Q: What chemical problem does this site pose?

A: The target, a DUF4364 domain-containing protein from Acidobacteriota, presents a tryptophan and an alanine amid polar side chains, backbone groups and charges of both signs. A binder has to cover the nonpolar parts while giving the polar groups partners to replace water. All structures and outcomes here are computed, and none is measured in a lab.

Q: The target is: MDVYRKILVKLYEVTGGKQSNTVDFIDLVKGEGFYPSYDDILKQLTESAWITETSKQDSVQITHWGVKEAKKALAGGGVNSRELERNANRLKSEIKEFLVMTEEFVADLSEEKFKEVDKKLAVVKKAIDKLKPNF

The starting design, a 92-residue minibinder, is: EEEEEEEETEEEKKRRRKRRRKRLKKLVKELKKLIKKFEKKSSSSKSDELVEAQRDDIERIEENFGTSNYPRLEKQLIRLRKLFYKEKKELN

The predicted pose of the binder on its target:
């Protein structure tokens, strides 16, 4: 997560997502350890329409768009794209195996083959469950 | 050279600030019209949220016309317009 989104997420947390809450932005950026970049951070977040400067100097409010971006950043921060791709490919692989097992069951309508299909369905469900938190 | 630059710079700065303020007011007026048109054509809870959010953002920006960096506010308003068009397209 880049510094701009780190600060935006912190602002979202401090305000509770309430756009009427005014926050001392110098103190917030200082508290996160990025004070030397304060002017750039203020400029970039304002120009992105994620925050609005107020009449009180160095005070800001989060916008609707800022809340939306902060929520997006929080949702994406727990899984990288490599891990997401890996888990999606695993689901694809499990579905291919399930299809094969189902075809084998059609060719041999036995209790043993049915139990294998049933067991594999649980594996497919687990693979889907691993992806659910990302969506 | 310095006298011409100073005299030209001061009057040029004054005229540039006046033009920028005028441009900001025009942009706000344009955005308010676009939002009003969209509000009339749309009647979902999602479209109402968008309209309210954009109006709130514009009002807060207008409150700062006298106290803020005009080039920064202009870029913010242009960004709001882009975001509004994008979200409007997705709702339609």
């Amino acid at each position: 997560m880049d510094v701009y989104r780190k600060i935006l997420v912190k602002l979202y947390e401090v305000t509770g997502g309430k756009q009427s809450n005014t926050v001392d932005f110098i103190d917030l950026v200082k508290g996160e350890g990025f004070y030397p970049s304060y002017d750039d951070i203020l400029k970039q977040l304002t120009e992105s329409a994620w925050i609005t400067e107020t009449s009180k100097q160095d005070s800001v409010q989060i916008t609707h768009w800022g809340v939306k971006e902060a929520k997006k950043a929080l949702a994406g921060g727990g899984v990288n794209s490599r891990e997401l791709e890996r888990n999606a490919n695993r689901l694809k692989s499990e579905i291919k195996e399930f299809l094969v097992m189902t075809e084998e069951f059609v060719a041999d309508l036995s209790e043993e083959k049915f139990k294998e299909v049933d067991k594999k369905l649980a594996v497919v469900k687990k693979a889907i469950d691993k992806l659910k938190p990302n969506f | 050279e310095e006298e011409e630059e100073e005299e030209e710079t001061e009057e040029e700065k004054k005229r540039r600030r006046k033009r920028r303020r005028k441009r900001l007011k025009k942009l706000v007026k344009e955005l308010k019209k676009l939002i009003k048109k969209f509000e009339k054509k749309s009647s979902s809870s999602k479209s109402d949220e968008l309209v309210e959010a954009q109006r709130d953002d514009i009002e807060r920006i207008e409150e700062n016309f006298g106290t803020s960096n005009y080039p920064r506010l202009e870029k913010q308003l242009i960004r709001l317009r882009k975001l509004f068009y994008k979200e409007k397209k997705e709702l339609n």

How do they meet?

A: The binder's second and third helices lie across the site. Each variant mutates the binder and is compared with the incumbent, the best design so far.

Q: Binder L83, in the third helix, packs against target W65. Would L to V at position 83 be a predicted gain or loss for binding?

A: A large loss, with no reliable pose. Valine is shorter and branches near the backbone, so it probably covers the tryptophan poorly.

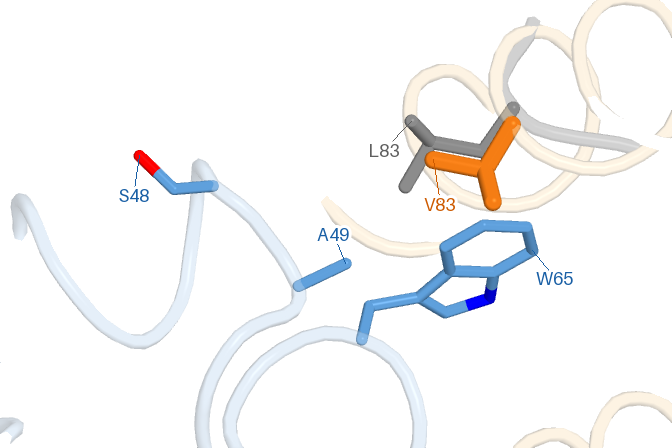
L to V at position 83, overlaid on the earlier pose near target S48, A49 and W65, with the old side chain gray, the new one orange and target residues blue. The close-ups each come from a single predicted structure, whose polar contacts are dashed; some don't hold up in repeat predictions, and the text doesn't count them.

Q: Binder E87, a turn further along, touches target W65 and forms a salt bridge with target K68. Is E to N at position 87 likely to hurt the interaction?

A: Yes, it likely hurts, and the pose becomes uncertain. Asparagine gives up both charge and length, either of which could matter for pairing with the lysine.

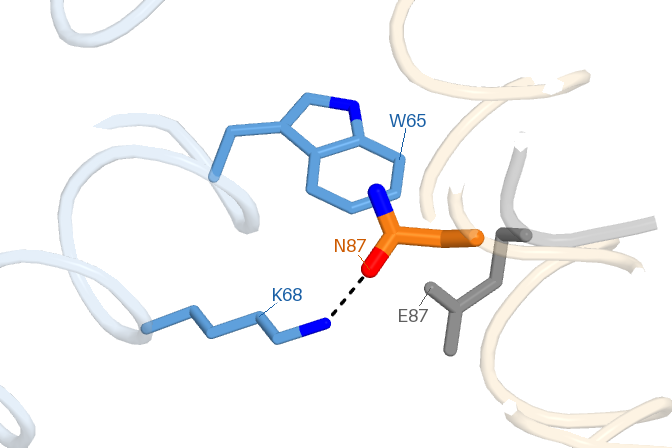
E to N at position 87, beside target W65 and K68.

Q: Would E to I at position 87, replacing the same contacts, be expected to bind less well than the incumbent?

A: Yes, far less well, with no dependable pose. Isoleucine could in principle pack on a tryptophan, but it offers the lysine no partner.

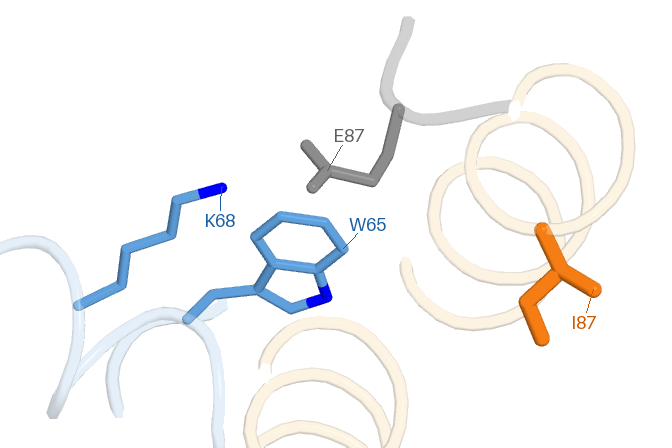
E to I at position 87, overlaid on the earlier pose beside target W65 and K68.

Q: Binder R60, in the second helix, hydrogen-bonds to target Q61 and the Q19 backbone, and packs on Q19 and T52. Is R to Y at position 60 a predicted gain or loss?

A: A large loss, and the binder cannot be placed reliably. A rigid ring may fit this polar patch less readily than a flexible, charged arginine.

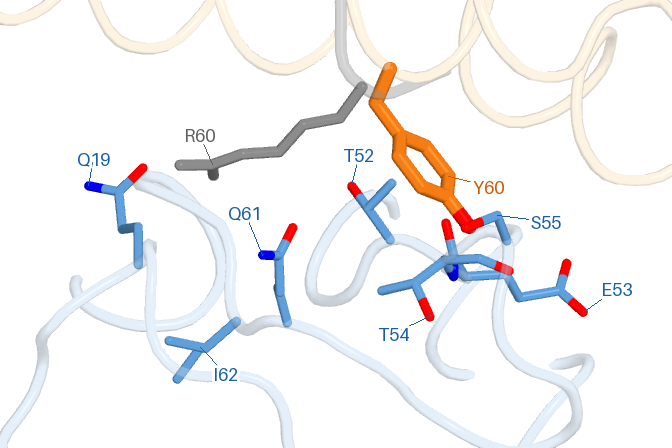
R to Y at position 60, overlaid on the earlier pose near target Q19, T52 and Q61.

Q: Back at the leucine against target W65, is L to H at position 83 likely to hurt?

A: Yes, the predicted harm is large, and no clear pose emerges. Histidine's small polar ring may lose leucine's greasy contact without reaching anything that compensates.

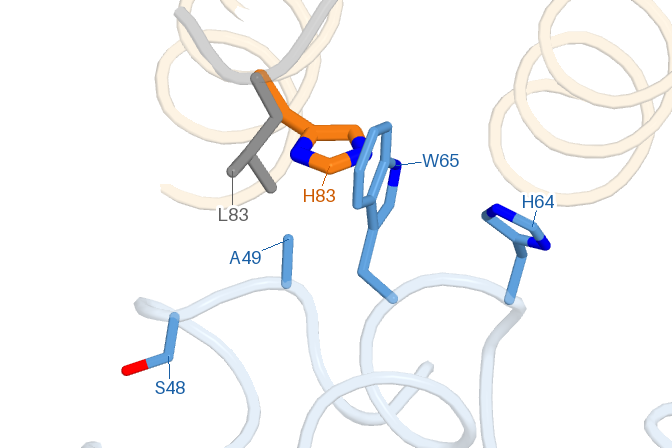
L to H at position 83, overlaid on the earlier pose near target S48, A49, H64 and W65.

Q: E to D at position 87 shortens the acid that meets target W65 and K68. Would it be expected to bind less well than the incumbent?

A: Yes, far less well, and the pose is unreliable. Charge alone seems insufficient, perhaps because aspartate falls short of these partners.

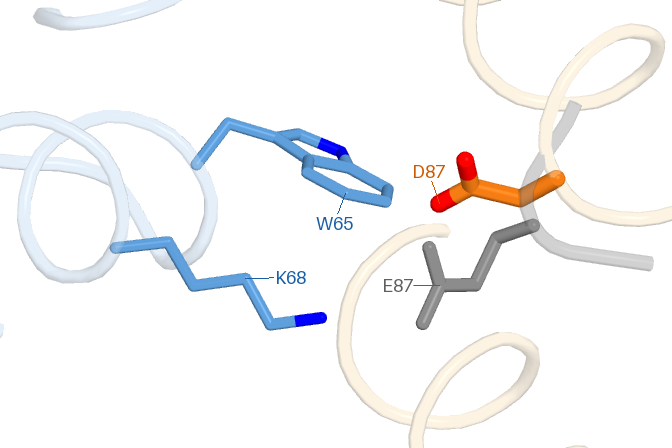
E to D at position 87, beside target W65 and K68.

Q: Would L to Y at position 83, again replacing the leucine on target W65, be a predicted gain or loss?

A: A gain, and this variant becomes the incumbent. The tyrosine keeps the W65 contact, adds packing on target A49, and hydrogen-bonds to target W50 and the S48 backbone. A long ring with a polar tip apparently spans a distance that valine and histidine cannot. Elsewhere, binder Q54 eases off W65, and binder R60 loses its bond to the Q19 backbone.

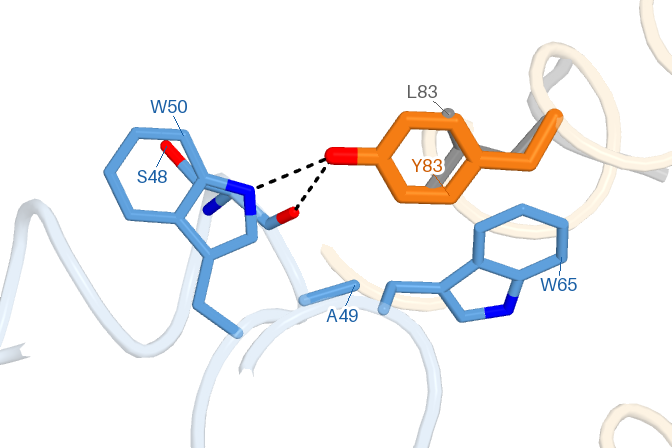
L to Y at position 83, among target S48, A49, W50 and W65.

Q: Binder Q54, in the second helix, now only grazes target W65. Is Q to M at position 54 likely to hurt?

A: Yes, it is predicted to hurt badly, leaving no trustworthy pose. So faint a contact does not explain the drop, though the position may prefer a polar side chain.

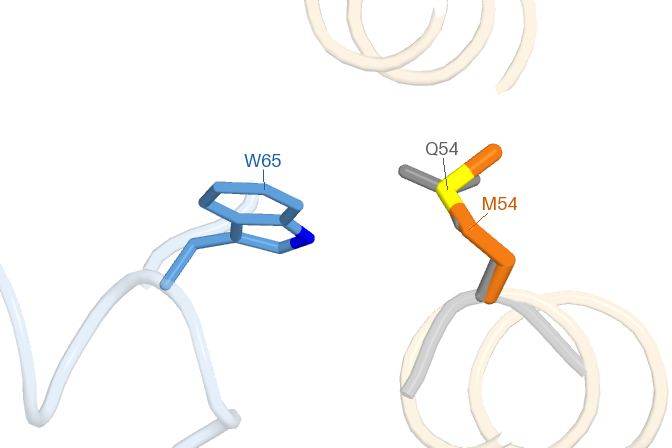
Q to M at position 54, overlaid on the earlier pose beside target W65.

Q: Binder N64, in the same helix, hydrogen-bonds to the backbone of target E53 and packs on target T54. Would N to K at position 64 be expected to bind less well than the incumbent?

A: Yes, far less well, with no settled pose. A long, charged lysine may be hard to accommodate so near the target's backbone.

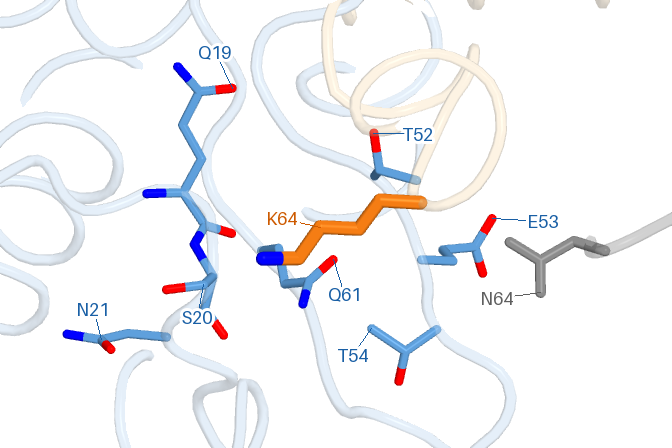
N to K at position 64, overlaid on the earlier pose near target T52, E53, T54 and Q61.

Q: E to Q at position 87 keeps the length of the side chain meeting target W65 and K68 but removes its charge. Is that a predicted gain or loss?

A: A large loss, again without a reliable pose. Together with the aspartate result, it suggests that both charge and reach matter. The contacts do not explain why asparagine, lacking both, suffers less.

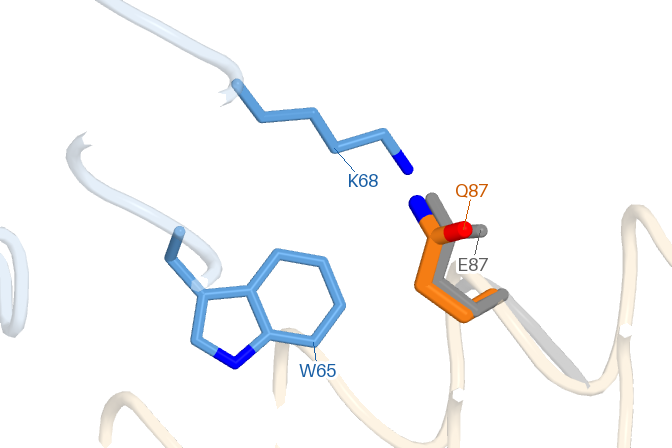
E to Q at position 87, overlaid on the earlier pose beside target W65 and K68.

Q: Binder R79, in the third helix, rests on target S48 and A49. Is R to Q at position 79 likely to hurt?

A: No, it should help, and it joins Y83 in the new incumbent. Glutamine touches the same residues, while binder R60 regains its bond to the Q19 backbone. Arginine had no salt bridge here, so a smaller, neutral side chain may pack at less cost, though the local contacts show no clear cause.

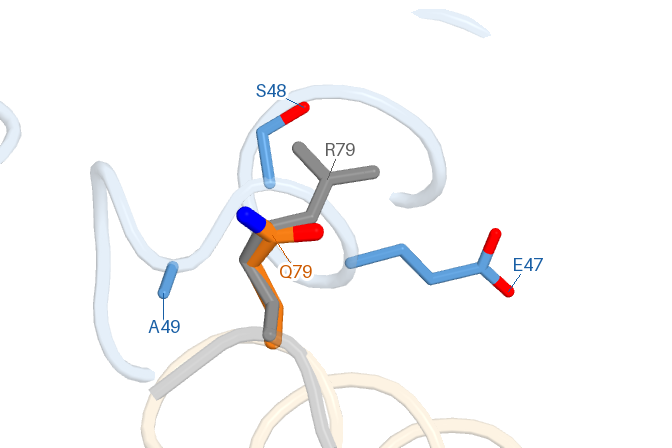
R to Q at position 79, beside target E47, S48 and A49.

Q: Binder S68, in a loop, just brushes target E53. Would S to R at position 68 be expected to bind less well than the incumbent?

A: No, about as well, so the serine stays. Arginine packs on E53 and hydrogen-bonds to the backbone of target T54 and S55. The cost of pinning down a flexible side chain may cancel those additions.

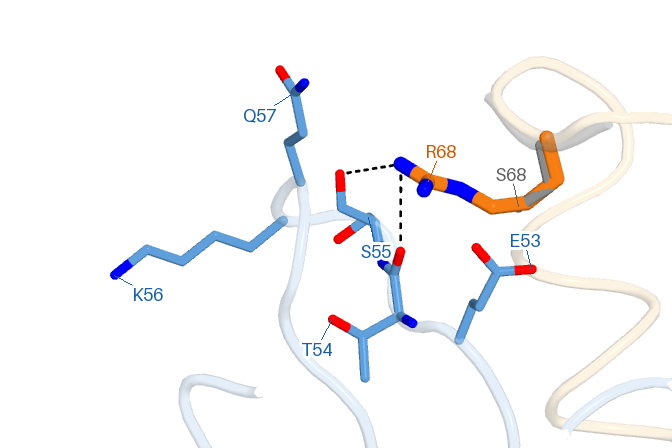
S to R at position 68, near target E53, T54 and S55.

Q: Binder D57, in the second helix, packs on target T63. Would D to E at position 57 be a predicted gain or loss?

A: A gain, and it is carried forward. Glutamate keeps T63, reaches target W65, and both packs on and hydrogen-bonds to target T52, so the extra length probably helps. The surroundings shift too: binder A53, Q54 and L80 now pack on W65, binder L50 and E87 stop doing so, and binder R60 again loses its backbone bond.

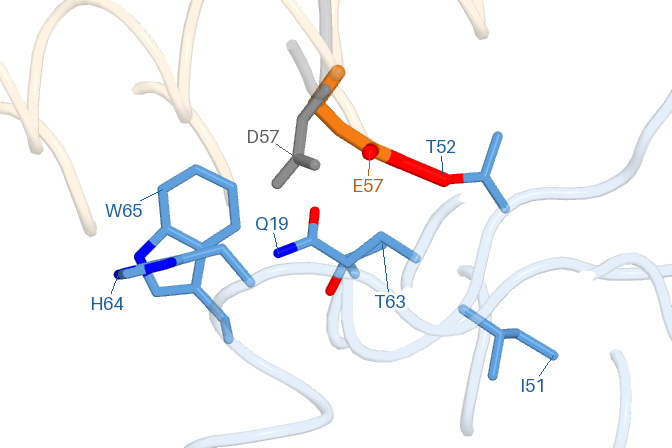
D to E at position 57, among target T52, T63 and W65.

Q: Binder K75, in the third helix, touches target E47 but sits near the like charge of target K43. Is K to A at position 75 likely to hurt?

A: No, the predicted interaction stays about the same, and the lysine is kept. Alanine still touches E47. Relief from repulsion by K43 may be offset by lost attraction to E47.

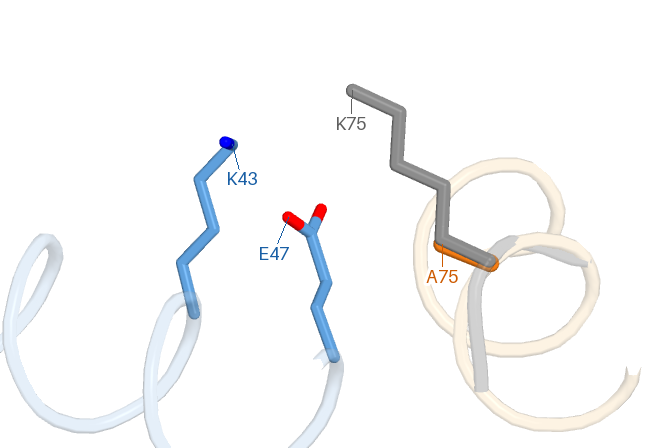
K to A at position 75, near target K43 and E47.

Q: Binder K46, in the second helix, has no consistent contact with the target. Would K to D at position 46 be expected to bind less well than the incumbent?

A: Yes, far less well, with no reliable pose. Contacts cannot explain this. Reversing the charge might disturb the binder's own helix or its longer-range electrostatics.

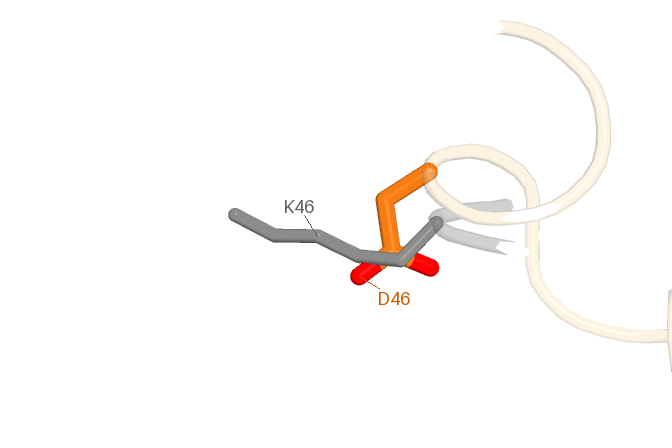
K to D at position 46, overlaid on the earlier pose, with no target residue close enough to draw.

Q: Binder N64 now hydrogen-bonds to the backbone of target E53 and S55 and packs on T54. Is N to S at position 64 a predicted gain or loss?

A: Neither, so the asparagine remains. Serine only skims E53 and T54. Those hydrogen bonds therefore seem dispensable, and lysine's trouble more likely comes from its size or charge.

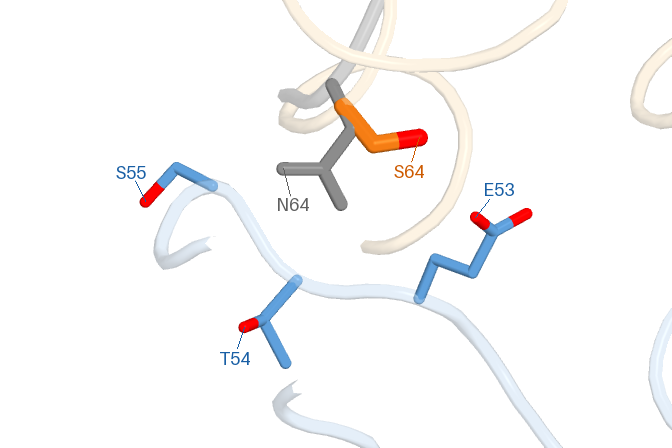
N to S at position 64, near target E53, T54 and S55.

Q: Binder Q54 now packs against target W65. Is Q to H at position 54 likely to hurt?

A: No, the interaction probably stays the same, and the incumbent stands. Histidine also packs on W65, consistent with a polar residue suiting this spot. Binder E49 loses contact with target H64, and binder E87 loses its salt bridge to target K68, so that bridge may not be the whole of glutamate's value.

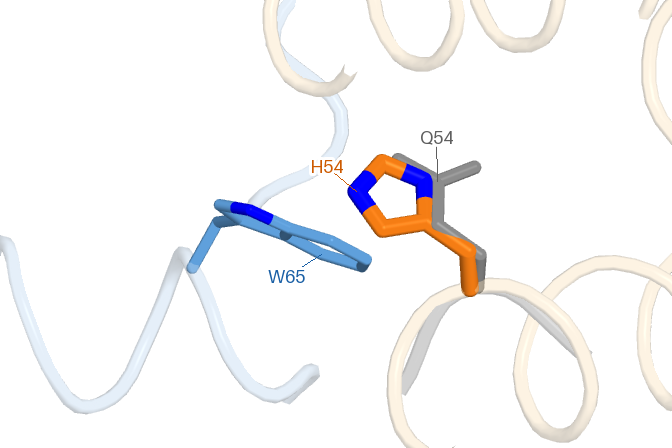
Q to H at position 54, beside target W65.

Q: Which design is best overall?

A: The one combining L to Y at position 83, R to Q at position 79 and D to E at position 57. It is predicted to bind far better than the start, with a confidently modelled interface.

Its sequence is: EEEEEEEETEEEKKRRRKRRRKRLKKLVKELKKLIKKFEKKSSSSKSDELVEAQRDEIERIEENFGTSNYPRLEKQLIQLRKYFYKEKKELN

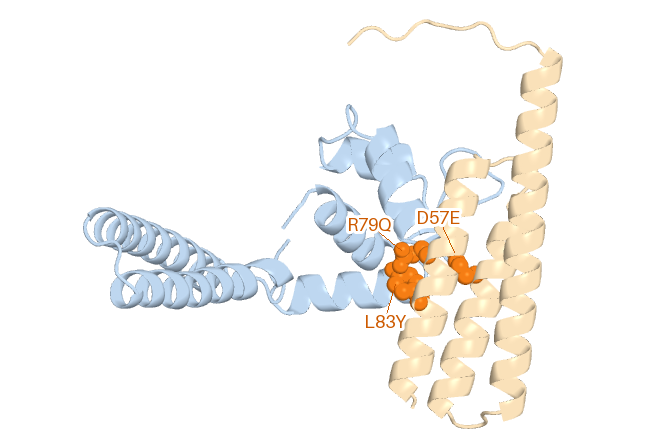
The whole final complex, with the target pale blue, the binder pale orange and the side chains that differ from the start as orange spheres.

Q: What does this target want from a binder?

A: The predictions favor surrounding target W65 with side chains long enough to reach polar partners too. That means tyrosine at binder position 83, extending to target S48 and W50, glutamate at 57, extending to target T52, and glutamate at 87, which in the final model hydrogen-bonds to W65 and pairs with target K68. They favor neutral glutamine over arginine at 79, a polar residue at 54 and a compact one at 64.

Binder A53 and L80 also cover W65, binder R72 pairs with target E53, and binder Q76 hydrogen-bonds to target T52 and the I51 backbone, though no variant tests these positions.

The predictions disfavor valine or histidine at 83, a shortened or uncharged residue at 87, methionine at 54, tyrosine at 60, lysine at 64 and aspartate at 46. Adding hydrogen bonds from binder loop position 68, or removing the charge at 75, brings no predicted benefit.